# A nanobody against an SRPBCC family protein

The chemical problem at this site was how to cover two kinds of surface with one binder. The target, an SRPBCC family protein from Actinomycetes, offered greasy helical side chains alongside strands and loops rich in arginine, where burying a charge without a partner can be costly.

The target sequence: MDLNFYRFDLSWTVGHPKEAVFDALVAIDEYPRWWPDYRRVERIDDEAVAIALRSSLPYTLRVTNRFLIRDAPGGHFRLALDGDIAGWIDFAVTDRGDGSTDVHITQECTARKKLLRVFAPVARRAFAHNHALTMRRGHLGLDRLLSTSHQR

The starting nanobody, numbered sequentially along its chain: QVQLVESGGGSVQAGGSLRLSCAASGSISRINFMAWFRQAPGKGREGVAVIIGFPSYRDAVKGRFTISQDNAKNTLYLQMNSLKPEDTAMYYCAAFVDDDYDDSPKPSGEEIYWGQGTQVTVSS

Co-folded model of the target and the binder:
């Protein structure tokens, strides 16, 4: 088992239309406004950003995200990850037919940060749990963002 | 710079107990977290226990070893109970330092500081 390789597979149900959900997810520059784990995002070029990501544990992941797939009609995008982790993350956004949206999120990455590699044998589960907390805050943050956009 | 000095190693019979200490000095405010590693003869260095928010342990020592930290003394401890011959190793303290807590997305330096180690020998 490669202790530095991680695979994540999860889904969000968001009570808002597909187009609104997709538009929010592709706007990575705006993530710090609603996804608290994204502490800073700096644009590199039209297709890439550098991010500082911090969850509950006392370390920061510094990663470049670059679009590999950007298909608005298909509700699909994929980002290459490079930096403290290397790999990809994929978002498939699907209309549920009832005014809500499913977001299927898959990610495969290899840890490059010394912390993650050296401590993986004892802390791998803590690192994976840290990812789960980040994803839960993203789910709740996105729902809150889109809900406040509709309130009067 | 961070300096780490381990103590408390020694020889014990199987089933015995030892308590390791690691005193940190120098630029200790830069330390994000500390851990214990060990290296048996002819083997690679392996993680034993770490505190990152909370204690985590390798499976082989869970329930027998307890990691703790005294922040007032900048000292990390490893209480080792029910020792087995396979626990025989040089035990090392490690401190992880990441220079950047200011949310910068620019790469920063990572450092891992190691102590000199303390020998633990468990006889049958």
């Amino acid at each position: 088992m490669d202790l530095n390789f991680y695979r994540f597979d999860l889904s969000w149900t968001v009570g808002h239309p597909k187009e609104a959900v997709f538009d929010a997810l592709v706007a990575i520059d705006e993530y710090p406004r609603w996804w608290p784990d994204y502490r800073r995002v700096e644009r590199i070029d039209d297709e890439a950003v550098a991010i500082a990501l911090r969850s509950s544990l006392p370390y920061t992941l510094r990663v470049t995200n670059r679009f590999l797939i950007r298909d608005a009609p298909g509700g699909h995008f994929r980002l290459a990850l490079d930096g403290d982790i290397a790999g990809w993350i994929d978002f498939a956004v699907t209309d549920r037919g009832d005014g809500s949206t499913d977001v299927h999120i898959t990610q495969e990455c290899t840890a490059r940060k010394k912390l993650l590699r050296v401590f993986a044998p004892v802390a791998r589960r803590a690192f994976a749990h840290n990812h789960a907390l980040t994803m839960r805050r993203g789910h709740l943050g996105l729902d809150r963002l889109l809900s406040t956009s509709h309130q009067r | 710079q961070v300096q780490l000095v381990e103590s408390g190693g020694g020889s014990v019979q199987a089933g015995g107990s030892l308590r390791l200490s690691c005193a940190a000095s120098g630029s200790i405010s830069r330390i994000n977290f500390m851990a214990w590693f060990r290296q048996a003869p002819g083997k690679g260095r392996e993680g034993v226990a770490v505190i990152i928010g909370f204690p985590s342990y390798r499976d082989a020592v869970k329930g027998r070893f307890t990691i703790s930290q005294d922040n007032a003394k900048n000292t990390l401890y490893l209480q080792m109970n029910s020792l087995k011959p396979e626990d025989t190793a040089m035990y090392y303290c490690a401190a992880f330092v990441d220079d950047d807590y200011d949310d910068s997305p620019k790469p920063s330096g990572e450092e891992i500081y190691w102590g000199q180690g303390t020998q633990v020998t468990v006889s049958s």

Every structure and outcome here came from computation, and no affinity was measured. A script chose the edits, always on the current lead, which at first was the starting nanobody.

## The helical face and the strands beside it

Carrying Phe33Leu, Asp100Ala and Ser104Gln, the binder was essentially unchanged in predicted binding. In CDR1, leucine still met the target's Leu115 and Phe119, and added its Pro58. In CDR3, alanine gave up a salt bridge to the target's Arg62, but both edited positions there kept their backbone hydrogen bonds to it. Such bonds can survive a change of side chain.

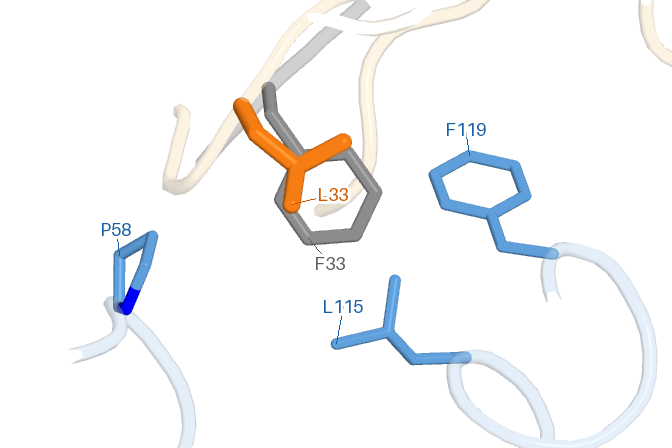
Phe33Leu beside the target's Pro58, Leu115 and Phe119, with the old side chain gray, the new one orange and target residues blue. Only one of the repeated predictions is pictured each time, with dashes for its possible hydrogen bonds; only those that persist from model to model count as bonds in the text.

With Tyr57Phe, Tyr101Glu and Ile112Met in place, the binder plausibly bound about the same, by prediction. Positions 57 and 101 had only grazed the target. At 112, in CDR3, methionine traded the target's Val118 for Phe119, one hydrophobic partner for another.

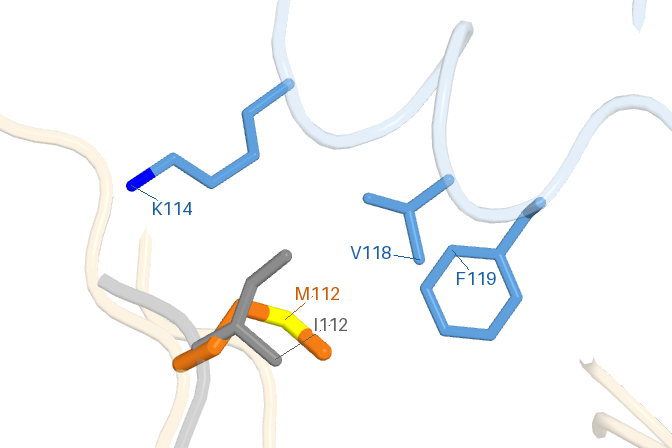
Ile112Met with the target's Lys114, Val118 and Phe119.

Swapping in Ile52Arg, Tyr101Met and Pro105Ala left a far weaker predicted binder, with no reliable pose. Ile52, in CDR2, had nestled against the target's Leu57, Pro58 and Phe127, an unwelcoming place for a charge. Pro105, in CDR3, had rested on the target's strands at Arg40, Glu42, Ala50 and Ile51. Either loss could have been responsible.

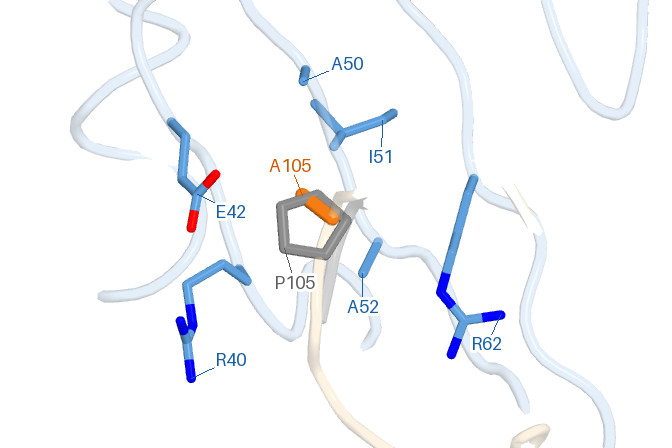
Pro105Ala with the target's Arg40, Glu42, Ala50 and Ile51.

Probably, the model suggested, Phe54Pro, Asp100Ser and Asp103Gly left binding about as tight. Position 54 lost touch with the target's Ala126. Serine replaced the salt bridge to the target's Arg62 with a hydrogen bond, while glycine abandoned those to its Arg39 and Arg54. Perhaps these charge pairs gained little over contact with water, or new CDR2 packing compensated.

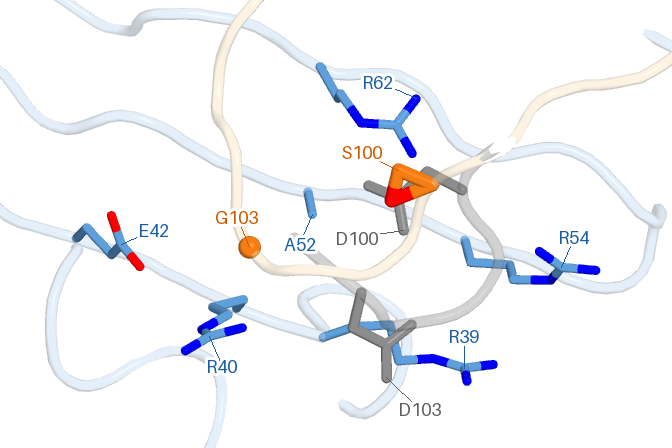
Asp100Ser and Asp103Gly near the target's Arg39, Arg54 and Arg62.

## Aromatic side chains and the target's Arg62

Carrying Phe33Trp, Phe96Trp and Ser104Asn, the binder was impaired in predicted binding. Both tryptophans kept the target's Leu115 and Phe119 and reached further, and Asn104 kept its backbone bond. But the binder's Asn32 lost its hydrogen bond to the target's Pro58 backbone, and its Asp98 lost a salt bridge to the target's Arg62. Two bulkier rings together may have displaced their neighbours.

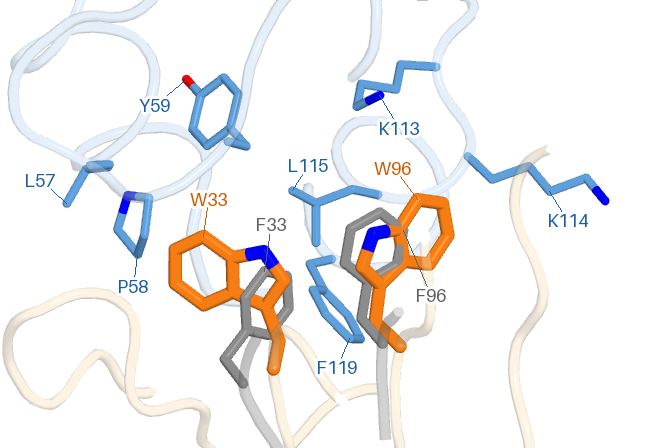
Phe33Trp and Phe96Trp with the target's Pro58, Tyr59, Lys114, Leu115 and Phe119.

With Phe96Val, Asp100Tyr and Lys106Glu, the modelled binder held on about as well as the current lead. Valine, though smaller, still reached the target's Leu115 and Phe119. Tyrosine left the target's Arg62 to lie against its Arg54. Position 106 kept its backbone bond to that same Arg62 despite the reversed charge.

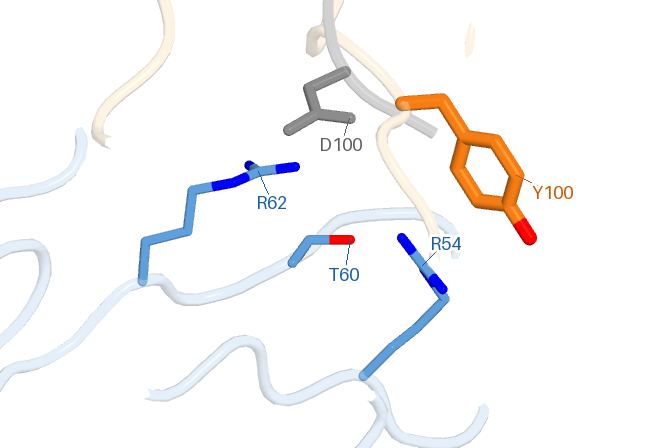
Asp100Tyr among the target's Arg54, Thr60 and Arg62.

Swapping in Phe33Trp, Asp59Glu and Phe96Gly gave a roughly equal binder in the prediction. Position 59 had no steady contact before or after. Tryptophan still covered the target's Leu115 and Phe119, which glycine could no longer reach. Emptying position 96 may have made room for the larger ring, although the binder's Asn32 again lost its hydrogen bond.

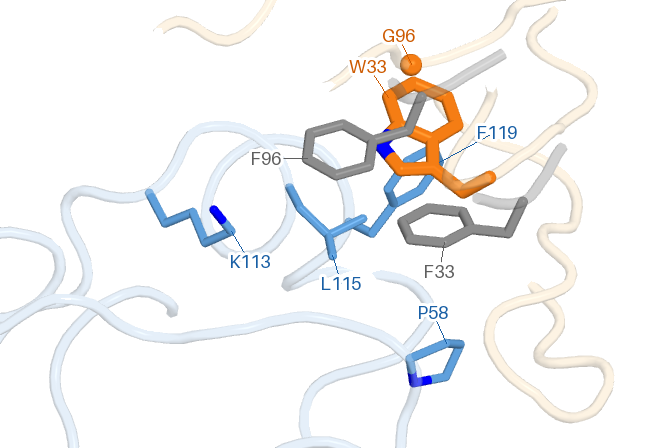
Phe33Trp and Phe96Gly near the target's Leu115 and Phe119.

Asp100Asn, Tyr101Asp and Pro107Ile probably left predicted binding about where it was. Asparagine only brushed the target's Arg62, as did Asp101, and the binder's Lys106 lost its backbone bond there. Isoleucine packed against that arginine more closely than proline had, possibly offsetting the losses.

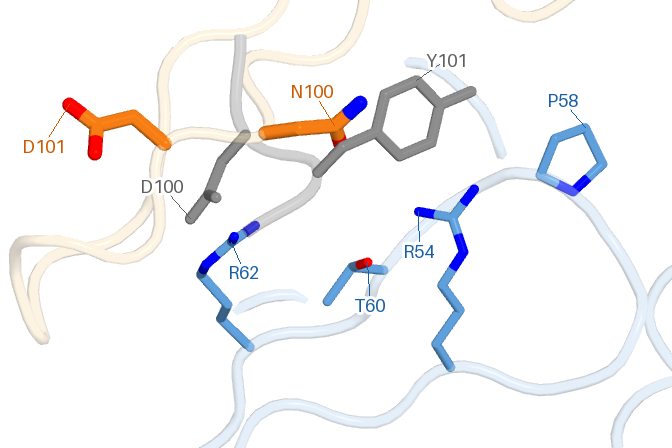
Asp100Asn and Tyr101Asp near the target's Arg54, Thr60 and Arg62.

## CDR2 on the helix and the far end of CDR3

Carrying Val50Tyr, Ser104Asp and Ser108Trp, the binder was severely impaired in predicted binding, and no trustworthy pose emerged. Val50 had sat against the target's Val122, where tyrosine may have been too large. Both serines had lain by the target's Arg62, so added charge or bulk there was also a suspect.

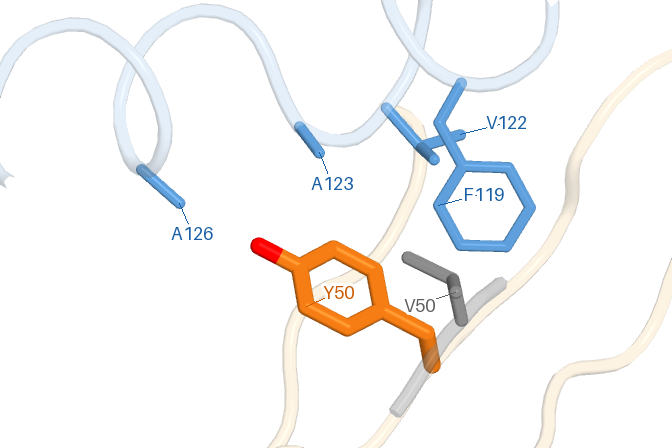
Val50Tyr with the target's Phe119, Val122, Ala123 and Ala126.

With Phe33Trp, Arg58Tyr and Pro105Tyr, the design was expected to bind worse. Tyr58, in CDR2, gained packing on the target's Pro121 and Val122 and a hydrogen bond to its Val118 backbone. Tyr105 bonded to the target's Arg40 but lost its Ile51. Trp33 kept the usual partners, while the binder's Asn32 and Val50 lost theirs. The new contacts apparently did not repay that disruption.

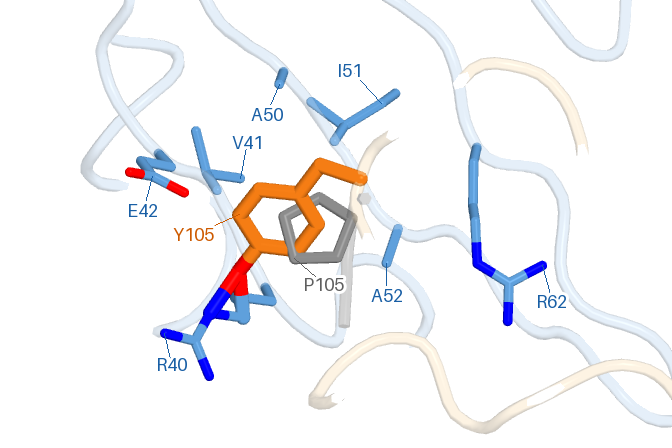
Pro105Tyr over the target's Arg40, Glu42, Ala50 and Ile51.

Swapping in Tyr101Thr, Ser108Asn and Ile112Lys left a weaker predicted binder. The first two positions lost only glancing contacts. Lysine hardly reached the target's Val118, which isoleucine had covered, and salt bridges from the binder's Asp98 and Asp103 also broke. Since the design with Met112 had been tolerated, I inferred that this spot preferred a nonpolar side chain.

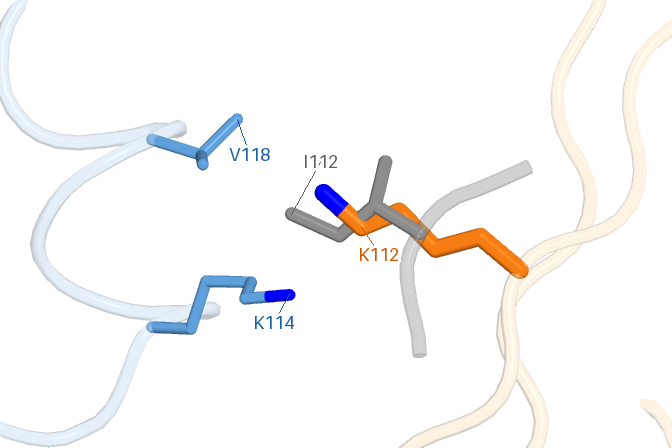
Ile112Lys beside the target's Lys114 and Val118.

Tyr57Leu, Asp98Trp and Pro105Phe probably loosened binding, according to the model. Leucine lost only a faint contact. Tryptophan forfeited the CDR3 salt bridges to the target's Arg62 and Lys113 and got little back. Phenylalanine touched more of the strands than proline had, but lacked the ring that constrains proline's backbone. Either charge pairing or loop shape could have mattered.

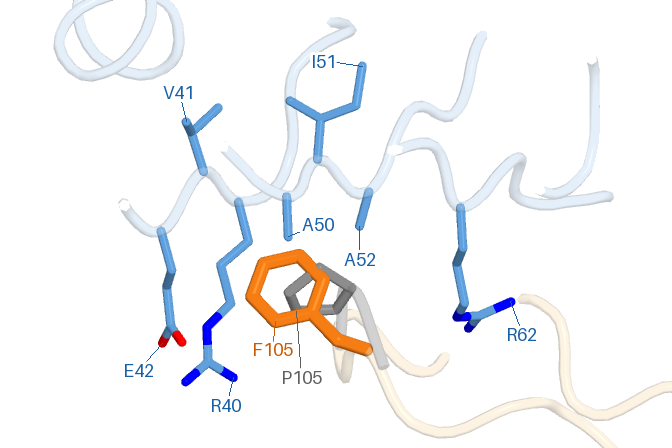
Pro105Phe over the target's Arg40, Val41, Glu42, Ala50, Ile51 and Ala52.

## CDR3 and the target's loops

Carrying Phe33Ala, Asp100Asn and Glu110Gln, the binder improved in predicted binding and became the current lead. Glu110, in CDR3, had paired with the target's Lys113 but also sat near the negative charge of its Asp84. Glutamine gave up the salt bridge, kept hydrogen bonds to the target's Lys114, and turned that repulsion into a hydrogen bond. Asn100 kept its backbone bond to the target's Arg62. Alanine largely withdrew from the helix, while the binder's Ile52 reached the target's Phe119. Relief of repulsion was an attractive explanation, though no design isolated it.

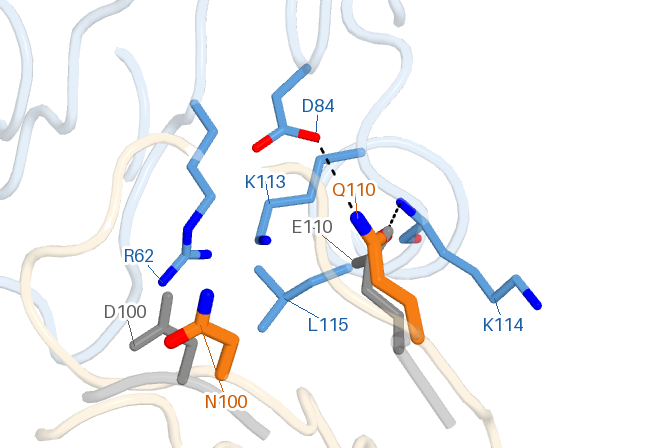
Glu110Gln and Asp100Asn with the target's Arg62, Asp84, Lys113 and Lys114.

With Phe54Leu, Arg58Gln and Asp102Pro added, the binder was predicted to bind better still, and this design became the current lead. Leucine lost contact with the target's Leu57 and Ala126, and position 58 remained marginal. In CDR3, Asp102 had made a backbone bond to the target's Arg62. Proline instead bonded through its backbone to the target's Thr60 and packed on its Arg54. It may have stiffened the loop in a suitable shape, though the credit belonged to the whole set.

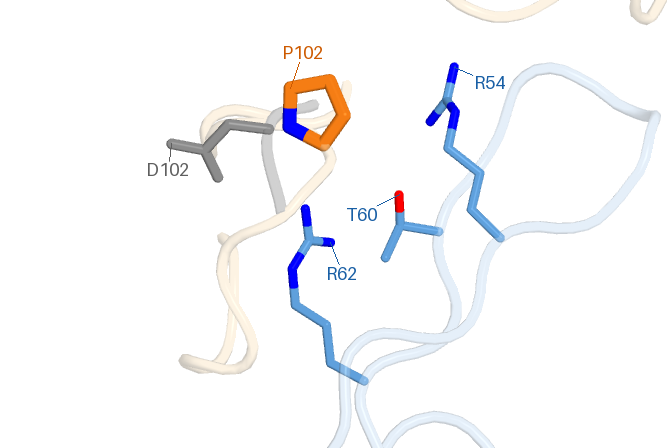
Asp102Pro with the target's Arg54, Thr60 and Arg62.

Swapping in Gln58Val, Pro107Phe and Ser108Pro left a much weaker predicted binder. Valine gained packing on the target's Val122, and position 107 still only skimmed its Arg62. Pro108 lost the hydrogen bond serine had made to that arginine. This alone hardly explained so large a drop; shifting the proline along the chain may have reshaped CDR3.

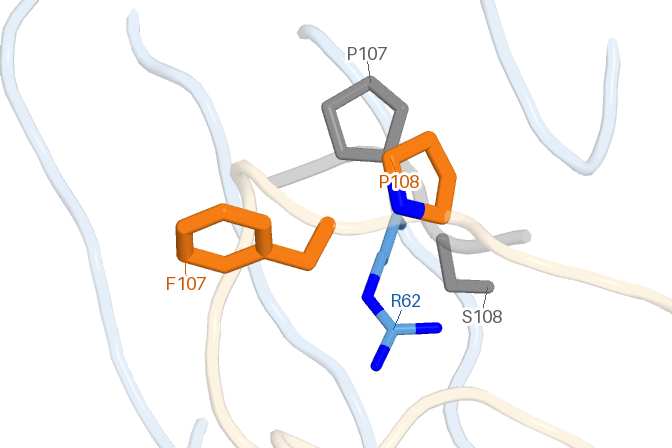
Pro107Phe and Ser108Pro near the target's Arg62, with the old binder laid onto the new pose.

## The interface as a whole

The best design carried Phe33Ala, Phe54Leu, Arg58Gln, Asp100Asn, Asp102Pro and Glu110Gln. It had a confidently modelled interface and was predicted to bind far better than the start.

Its sequence: QVQLVESGGGSVQAGGSLRLSCAASGSISRINAMAWFRQAPGKGREGVAVIIGLPSYQDAVKGRFTISQDNAKNTLYLQMNSLKPEDTAMYYCAAFVDDNYPDSPKPSGQEIYWGQGTQVTVSS

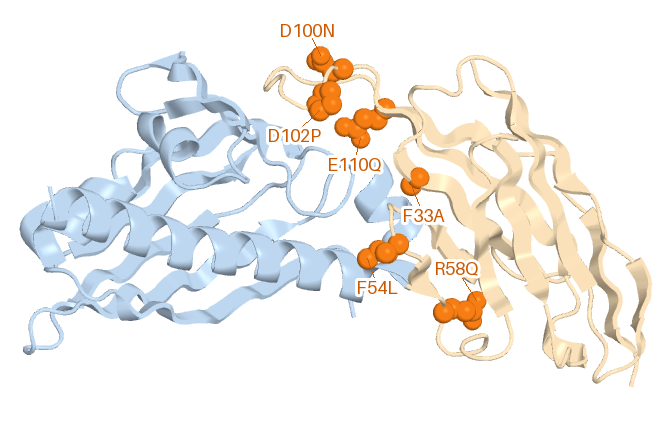
The final complex, with the target pale blue, the binder pale orange and side chains that differ from the start as orange spheres.

So what did this target want? Over its helical Val118, Phe119, Val122 and Phe127, the predictions favored nonpolar cover from the binder's framework Phe37 and from Val50, Ile52 and Ile112. Binder positions 33 and 96 did not each need a large ring.

Around the target's Arg62, they favored a CDR3 offering backbone hydrogen bonds, with prolines at 102 and 105, a serine at 108 and Asp98 supplying a salt bridge. Position 100 needed no charge, and beside the target's Asp84 the favored design placed a neutral amide at 110.

As for what to avoid, the predictions disfavored designs with a charge at binder position 52 or 112, bulk at 50 or 98, paired tryptophans at 33 and 96, or a replacement for Pro105 or Ser108. Each of those edits came with others, so each warning remained an inference.